Fitting a nanobody to a tetratricopeptide repeat-containing protein

A leucine at the end of a helix sits in the middle of this site on a tetratricopeptide repeat-containing protein, between a short loop and a helix bearing glutamates. The binder is a nanobody, numbered sequentially along its chain. All structures and outcomes here come from computation, and none has been measured.

Target: MKKWMFFGALLCLGLGGCATHGCDTSAPGSPCRADYLLYQNDMLQAKLLINERREENYELASALLKRAAKQDATGEAEFYQAVLLIRLGADEHQVNDMLKESADRKYPLAIALLAERTATRDQEKALIYRSQYDELDVAKSGYPSFAQALIVVNKLVARNK

Starting nanobody: QVQLVESGGSLVQPGGSLRLSCAASGRDDKIRAMGWFRQAPGKEREFVAAISISFDVTNYADSAKGRFTLSRDNTKNTVYLQMNSLKPDDTAVYYCAAGNSLRIRSDASKYDYWGQGTQVTVSS

Co-folded model of the target and the binder:
Amino acid sequence: MKKWMFFGALLCLGLGGCATHGCDTSAPGSPCRADYLLYQNDMLQAKLLINERREENYELASALLKRAAKQDATGEAEFYQAVLLIRLGADEHQVNDMLKESADRKYPLAIALLAERTATRDQEKALIYRSQYDELDVAKSGYPSFAQALIVVNKLVARNK
Amino acid sequence: QVQLVESGGSLVQPGGSLRLSCAASGRDDKIRAMGWFRQAPGKEREFVAAISISFDVTNYADSAKGRFTLSRDNTKNTVYLQMNSLKPDDTAVYYCAAGNSLRIRSDASKYDYWGQGTQVTVSS
């Protein structure tokens, strides 16, 4: 019995952002279930590789994130792609464009990171991102506070020297 | 085993354009990033731009942003630096550099292989 496999236990049935096909990802044998399970595994594996902080893992992590992005309605895949861009030394506009794609899908960590990255150059724009984050708290329980989100993103993008 | 050959350096008038190229030969499996540095007379070598080969991740020095464009040939180990709106301050020897890390750095000490340089002179 494999204790590390959790299939769909945390799935919000029928609430996926891209529910355009109306496919039930929780039903055994449904045509989209295999693709959804692969997406969940791709995201888990990519995050594990990124947390190991080994440069040789970054090509595989990026490939997994790009594949996961095809199914991902949450913006999480784009957020972790932005983490890799930061760690690899990408220009700020390249990073911010990826973060904006994630934030457009309301991914909280991307909104928080954009607020922080923008604060030193454009305070008005940073306040807009902060306001977007505060709107998340009104809509849903369980989101991290802005301060907690900043702690998480700062750990993810911290550089090894 | 890795050799870098720059070409395209020339004398050009202010506002003009140049395209530098850097061809890598030898063991290309050791090249993960390529970039350009420059050194003006009496100055320290400074970062211009770099690209990660696998990711197309790019970074430009502030002096290059908006004027210089780094690109790569999909089928070979050749990197190009398109330089537009050239200024006398751009006069320098331009060096191609390559490294075996995926992470691009502005620190010259992080690059393992270097070309001989090509002279760019911007003068009226």

That leucine is the target's Leu88, and both CDR2 and CDR3 of the binder reach it. Each candidate is built on and compared with the baseline, the best design so far.

What happens with Phe55Ala in CDR2 and Leu102Phe in CDR3? The binder's Phe55 lies against target Tyr58, Glu59, Ser62 and Leu88, while its Leu102 rests on target Glu55 and bonds to it through the backbone.

Result: The ranking hardly moves, so the baseline stays. Ala55 only grazes target Ser62, while Phe102 keeps the bond and adds target Glu56. A loss and a gain may cancel.

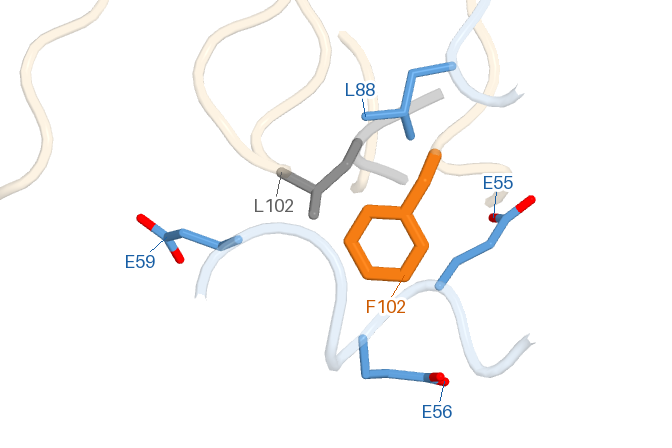
Leu102Phe near target Glu55, Glu56, Glu59 and Leu88, with the old side chain gray, the new one orange and target residues blue. These views use one predicted model apiece and draw its polar contacts as dashes; the text counts only contacts that most of the models share.

How does Ile104Tyr in CDR3 fare? Ile104 shares a backbone hydrogen bond with target Leu88 and leans on target Gly89.

Result: It underperforms in silico and is dropped. Tyr104 finds no lasting contact, and binder Thr58 loses its bonds to target Asp91 and Gln94. The ring may be too bulky here.

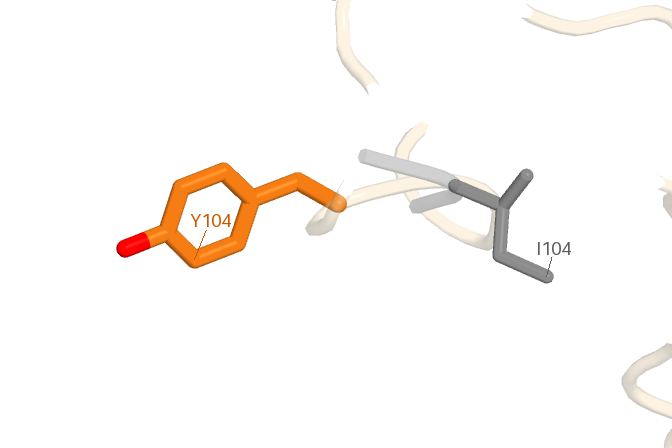
Ile104Tyr, with the old binder laid onto the new pose.

What about Ser54His in CDR2 with Ile104Gln? Ser54 hydrogen-bonds to target Glu59, and Ile104 holds the target's Leu88 backbone.

Result: The pair ranks lower and is set aside. No reliable pose emerges, so contacts cannot explain why.

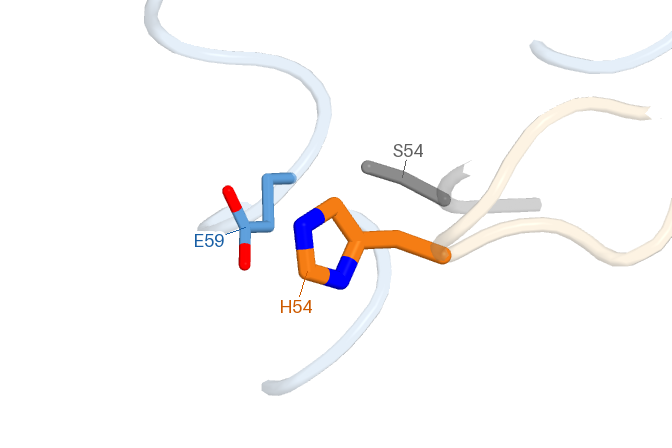
Ser54His beside target Glu59.

What follows from Arg32Trp in CDR1 and Arg103His in CDR3? Arg32 brushes target Glu59. Arg103 bonds to the target's Arg87 backbone and rests on its Leu88, close to the like charge of its Arg159.

Result: This candidate ranks far lower, with an uncertain pose, and is discarded. Removing two positive charges near an acidic helix may hurt, but that is conjecture.

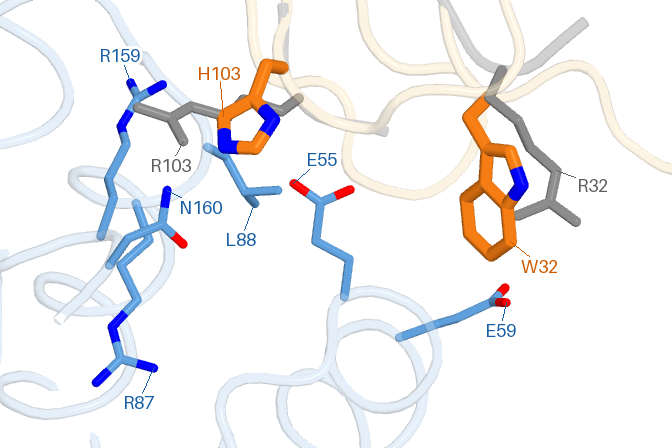
Arg103His and Arg32Trp with target Glu55, Glu59, Arg87, Leu88 and Arg159.

How do Phe55Arg and Leu102Met compare? They replace the ring covering target Tyr58 and Leu88 and the leucine on target Glu55.

Result: They are expected to reduce affinity, and neither is kept. Arg55 has no stable partner, and Met102 lies on target Glu59 without the bond to Glu55. A charge probably suits the partly nonpolar patch poorly, though either change could be responsible.

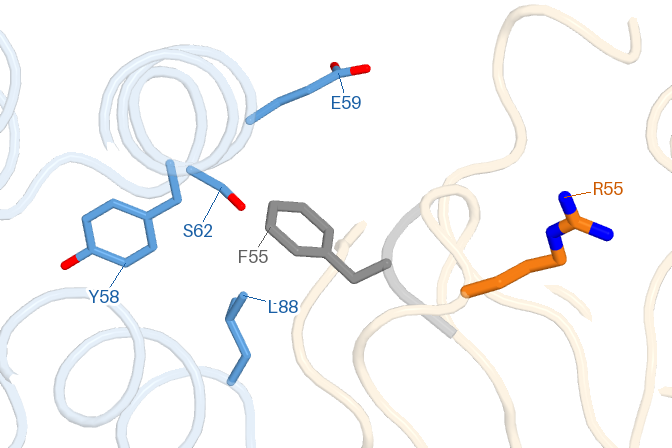
Phe55Arg with target Tyr58, Glu59, Ser62 and Leu88.

What do Asp56Gly and Val57Glu do in CDR2? Asp56 skims target Gln94, and Val57 sits against target Leu88 and Ala90.

Result: The candidate underperforms badly in silico and is rejected. Its pose is unreliable, but a carboxylate among nonpolar neighbours or a loosened loop could be the cause.

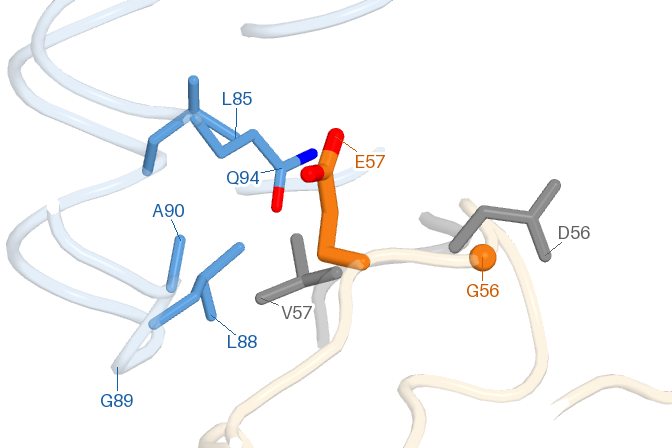
Val57Glu and Asp56Gly near target Leu85, Leu88, Ala90 and Gln94.

And Val57Ala alone, at that same contact with target Leu88 and Ala90?

Result: It ranks far higher and becomes the baseline. Ala57 only lightly touches target Leu85, Ala90 and Gln94, and binder Phe55 now reaches target Leu84. Some CDR3 contacts are lost, so the contacts alone do not explain the gain. A smaller side chain may let CDR2 settle more comfortably.

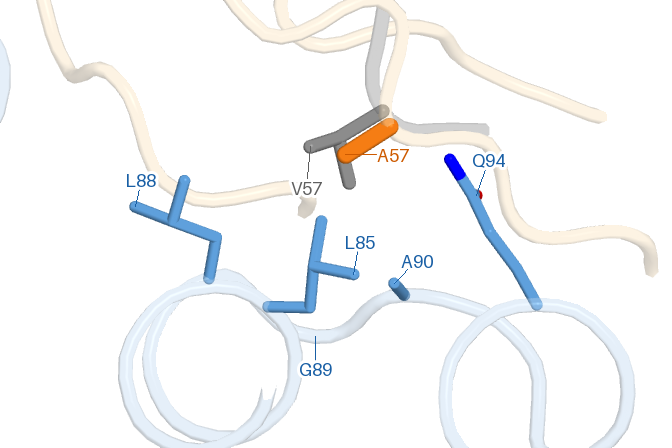
Val57Ala among target Leu85, Leu88, Gly89, Ala90 and Gln94.

What comes of Asn59Arg in CDR2 with Leu102Phe? Asn59 bonds to the target's Gly89 backbone and touches its Asp91. Leu102 now spans target Glu55 and Glu59.

Result: The pair outperforms the baseline in silico, and both changes are carried forward. Arg59 gives up the bond but stays against Asp91, Phe102 keeps the leucine's contacts, and binder Thr58 gains a bond to target Gln94. Charge attraction or a broader packing surface could help, but the credit cannot be divided.

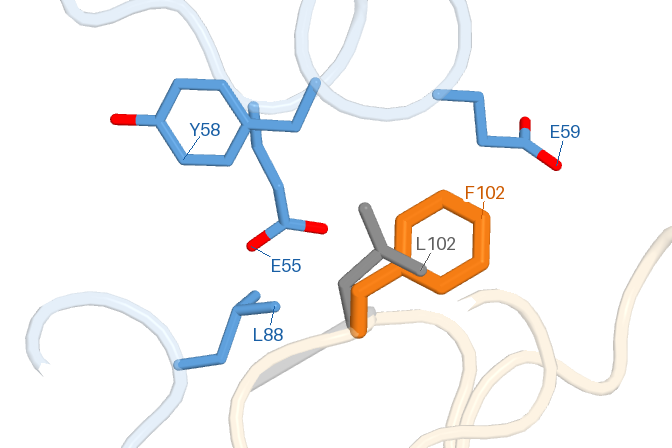
Leu102Phe with target Glu55, Tyr58, Glu59 and Leu88.

What is the effect of Thr58Tyr in CDR2 and Ser101His in CDR3? Thr58 bonds to target Asp91 and Gln94, and Ser101 to target Glu55.

Result: Predicted affinity is about level, so the baseline stands. Tyr58 keeps the backbone bonds and lies on Gln94, while His101 and binder Phe102 both lose their bonds to Glu55. The new packing may offset this.

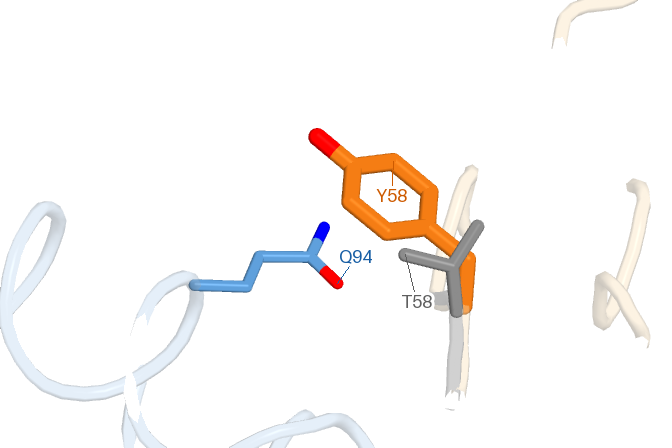
Thr58Tyr beside target Gln94.

How do Phe102Ser and Ile104Pro fare? Both old residues make backbone bonds, Phe102 to target Glu55 and Ile104 to target Leu88.

Result: The candidate ranks lower and is dropped. Both bonds vanish, leaving faint contacts around Leu88. Proline has no backbone NH to donate and serine offers little surface, so either could matter.

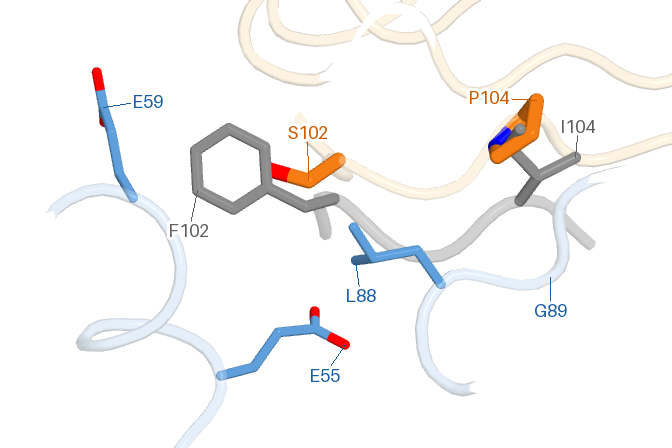
Phe102Ser and Ile104Pro with target Glu55, Glu59, Leu88 and Gly89.

What about Ile104Leu alone, where the binder's backbone meets target Leu88?

Result: It ties with the baseline and is not adopted. Leu104 preserves the bond and touches target Gly89, suggesting that the two isomers serve similarly.

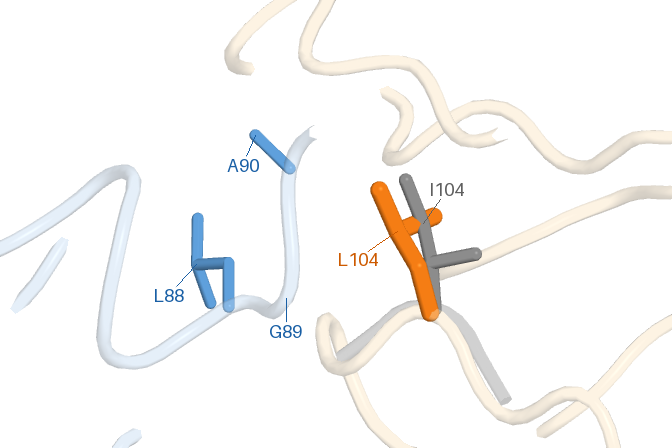
Ile104Leu near target Leu88, Gly89 and Ala90.

Where do Asp56Asn and Ser101His lead? The backbone of Asp56 now bonds to target Gln94, and Ser101 bonds to target Glu55.

Result: The ranking is essentially unchanged, as is the baseline. Asn56 keeps its backbone bond, which needs no charge. His101 again leaves Glu55, while binder Arg103 regains the target's Arg87 backbone, perhaps compensating.

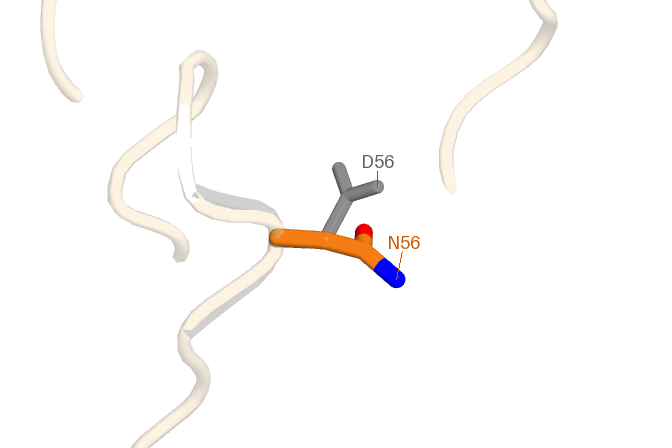
Asp56Asn in the binder's CDR2.

What happens when Phe55Ile accompanies Ile104Leu? Phe55 covers target Tyr58, Glu59, Ser62 and Leu88, and Ile104 bonds to that leucine's backbone.

Result: The pair is expected to enhance affinity and becomes the baseline. Both positions keep their contacts, binder Ser54 gains a backbone bond to target Lys66, and binder Ala57 and Phe102 close onto Leu88. Since Ile104Leu alone was neutral, the more compact Ile55 probably allows the closer fit, though the two may cooperate.

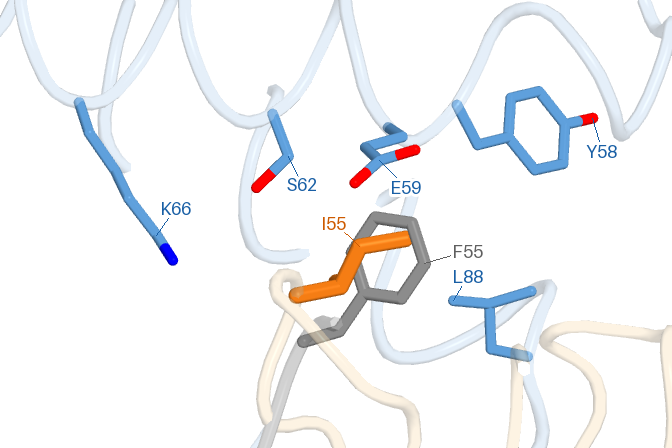
Phe55Ile with target Tyr58, Glu59, Ser62, Lys66 and Leu88.

Does Ser52Asn in CDR2 matter? Ser52 makes only glancing contact with target Leu88.

Result: It underperforms in silico and is left out. Asn52 adds no contact, and binder Ser54 loses its bond to target Lys66. The larger side chain may nudge the loop.

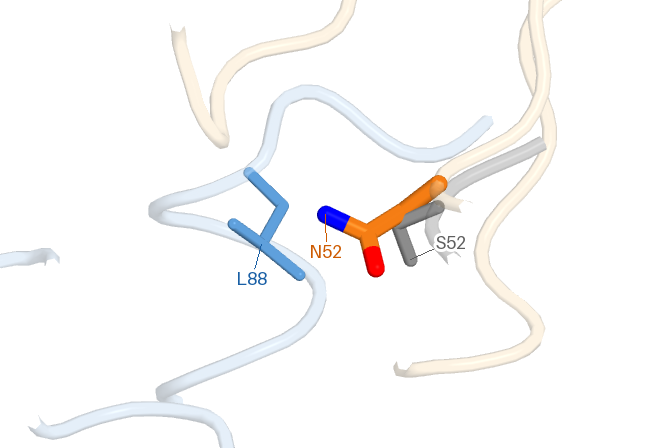
Ser52Asn beside target Leu88.

How do Ala57Thr and Phe102Tyr compare? Both old side chains press on target Leu88, and Phe102 also meets target Glu55 and Glu59.

Result: They rank far lower and are discarded. Tyr102 gains a bond to Glu59, but Thr57 shifts to target Leu85, and CDR2 loses bonds to target Lys66 and Gln94. Crowding at position 57 would fit the earlier valine result, although the tyrosine may contribute.

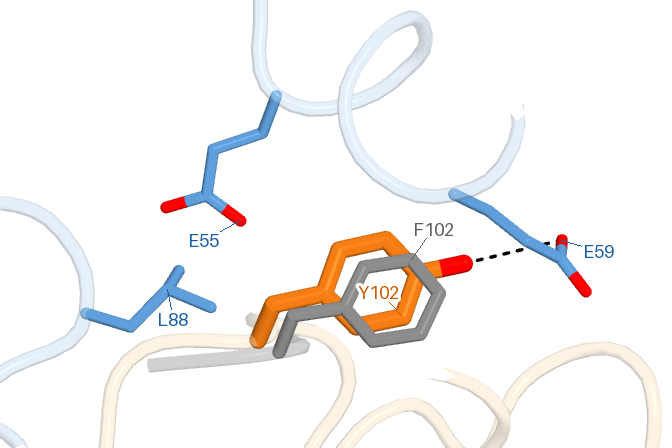
Phe102Tyr with target Glu55, Glu59 and Leu88.

What do Ser101Thr and Leu104Met do? Ser101 bonds to target Glu55, and Leu104 to the target's Leu88 backbone.

Result: Predicted affinity falls, so neither is kept. Met104 spreads over target Leu88, Gly89 and Ala90, but Thr101 and binder Phe102 lose their Glu55 bonds, and binder Ala57 leaves Leu88. Histidine at 101 shed the same bonds in neutral candidates, so that loss is unlikely to be the whole explanation.

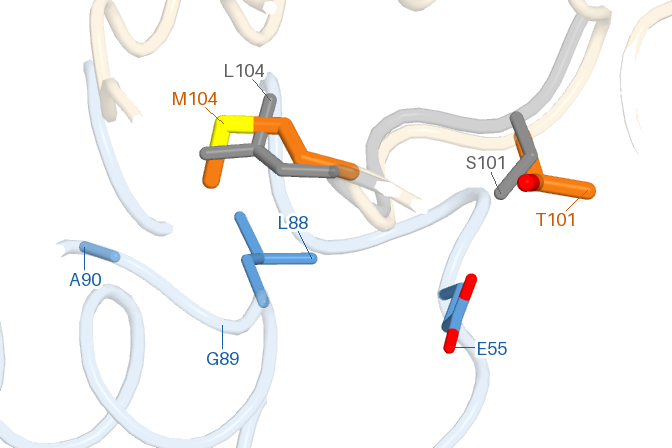
Leu104Met and Ser101Thr with target Glu55, Leu88, Gly89 and Ala90.

What follows from Arg59Asn with Phe102Arg? Arg59 now just skirts target Gly89 and Asp91, while Phe102 lies on target Glu59 and Leu88.

Result: The candidate ranks lower, and the baseline holds. Asn59 makes only faint contacts. Arg102 forms a salt bridge with Glu59, yet it and binder Ala57 no longer cover Leu88. An exposed charge pair may be worth less than that packing, though the two changes cannot be separated.

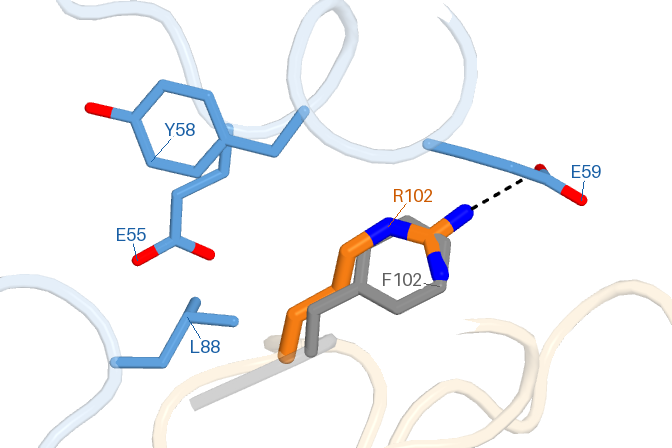
Phe102Arg with target Glu55, Tyr58, Glu59 and Leu88.

The best design carries Phe55Ile, Val57Ala, Asn59Arg, Leu102Phe and Ile104Leu. It ranks far above the start, and its interface is predicted with confidence.

Final nanobody: QVQLVESGGSLVQPGGSLRLSCAASGRDDKIRAMGWFRQAPGKEREFVAAISISIDATRYADSAKGRFTLSRDNTKNTVYLQMNSLKPDDTAVYYCAAGNSFRLRSDASKYDYWGQGTQVTVSS

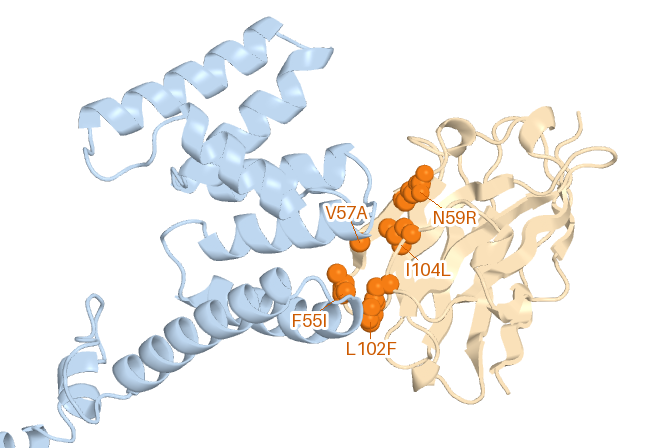
The final complex, with the target pale blue, the binder pale orange and the changed side chains as orange spheres.

The predictions favor a binder that surrounds target Leu88 with well-sized nonpolar groups: a small alanine at 57, a compact isoleucine at 55 and phenylalanine at 102. Leucine or isoleucine at binder 104 supports the backbone bond to that leucine. Around this core, the backbone at binder 56, 58 and 60 holds target Gln94 and Asp91, while binder Ser54 and Ser101 bond to target Glu59 and Glu55, the Ser101 bond appearing dispensable. Arginine at binder 59 belongs to a favored pair, but its own role is unclear.

The predictions argue against more bulk at binder 52 or 57 and against tyrosine at 104. With less certainty, because the changes came in pairs, they also disfavor charges at 55, 57 or 102, proline at 104, and replacing both Arg32 and Arg103.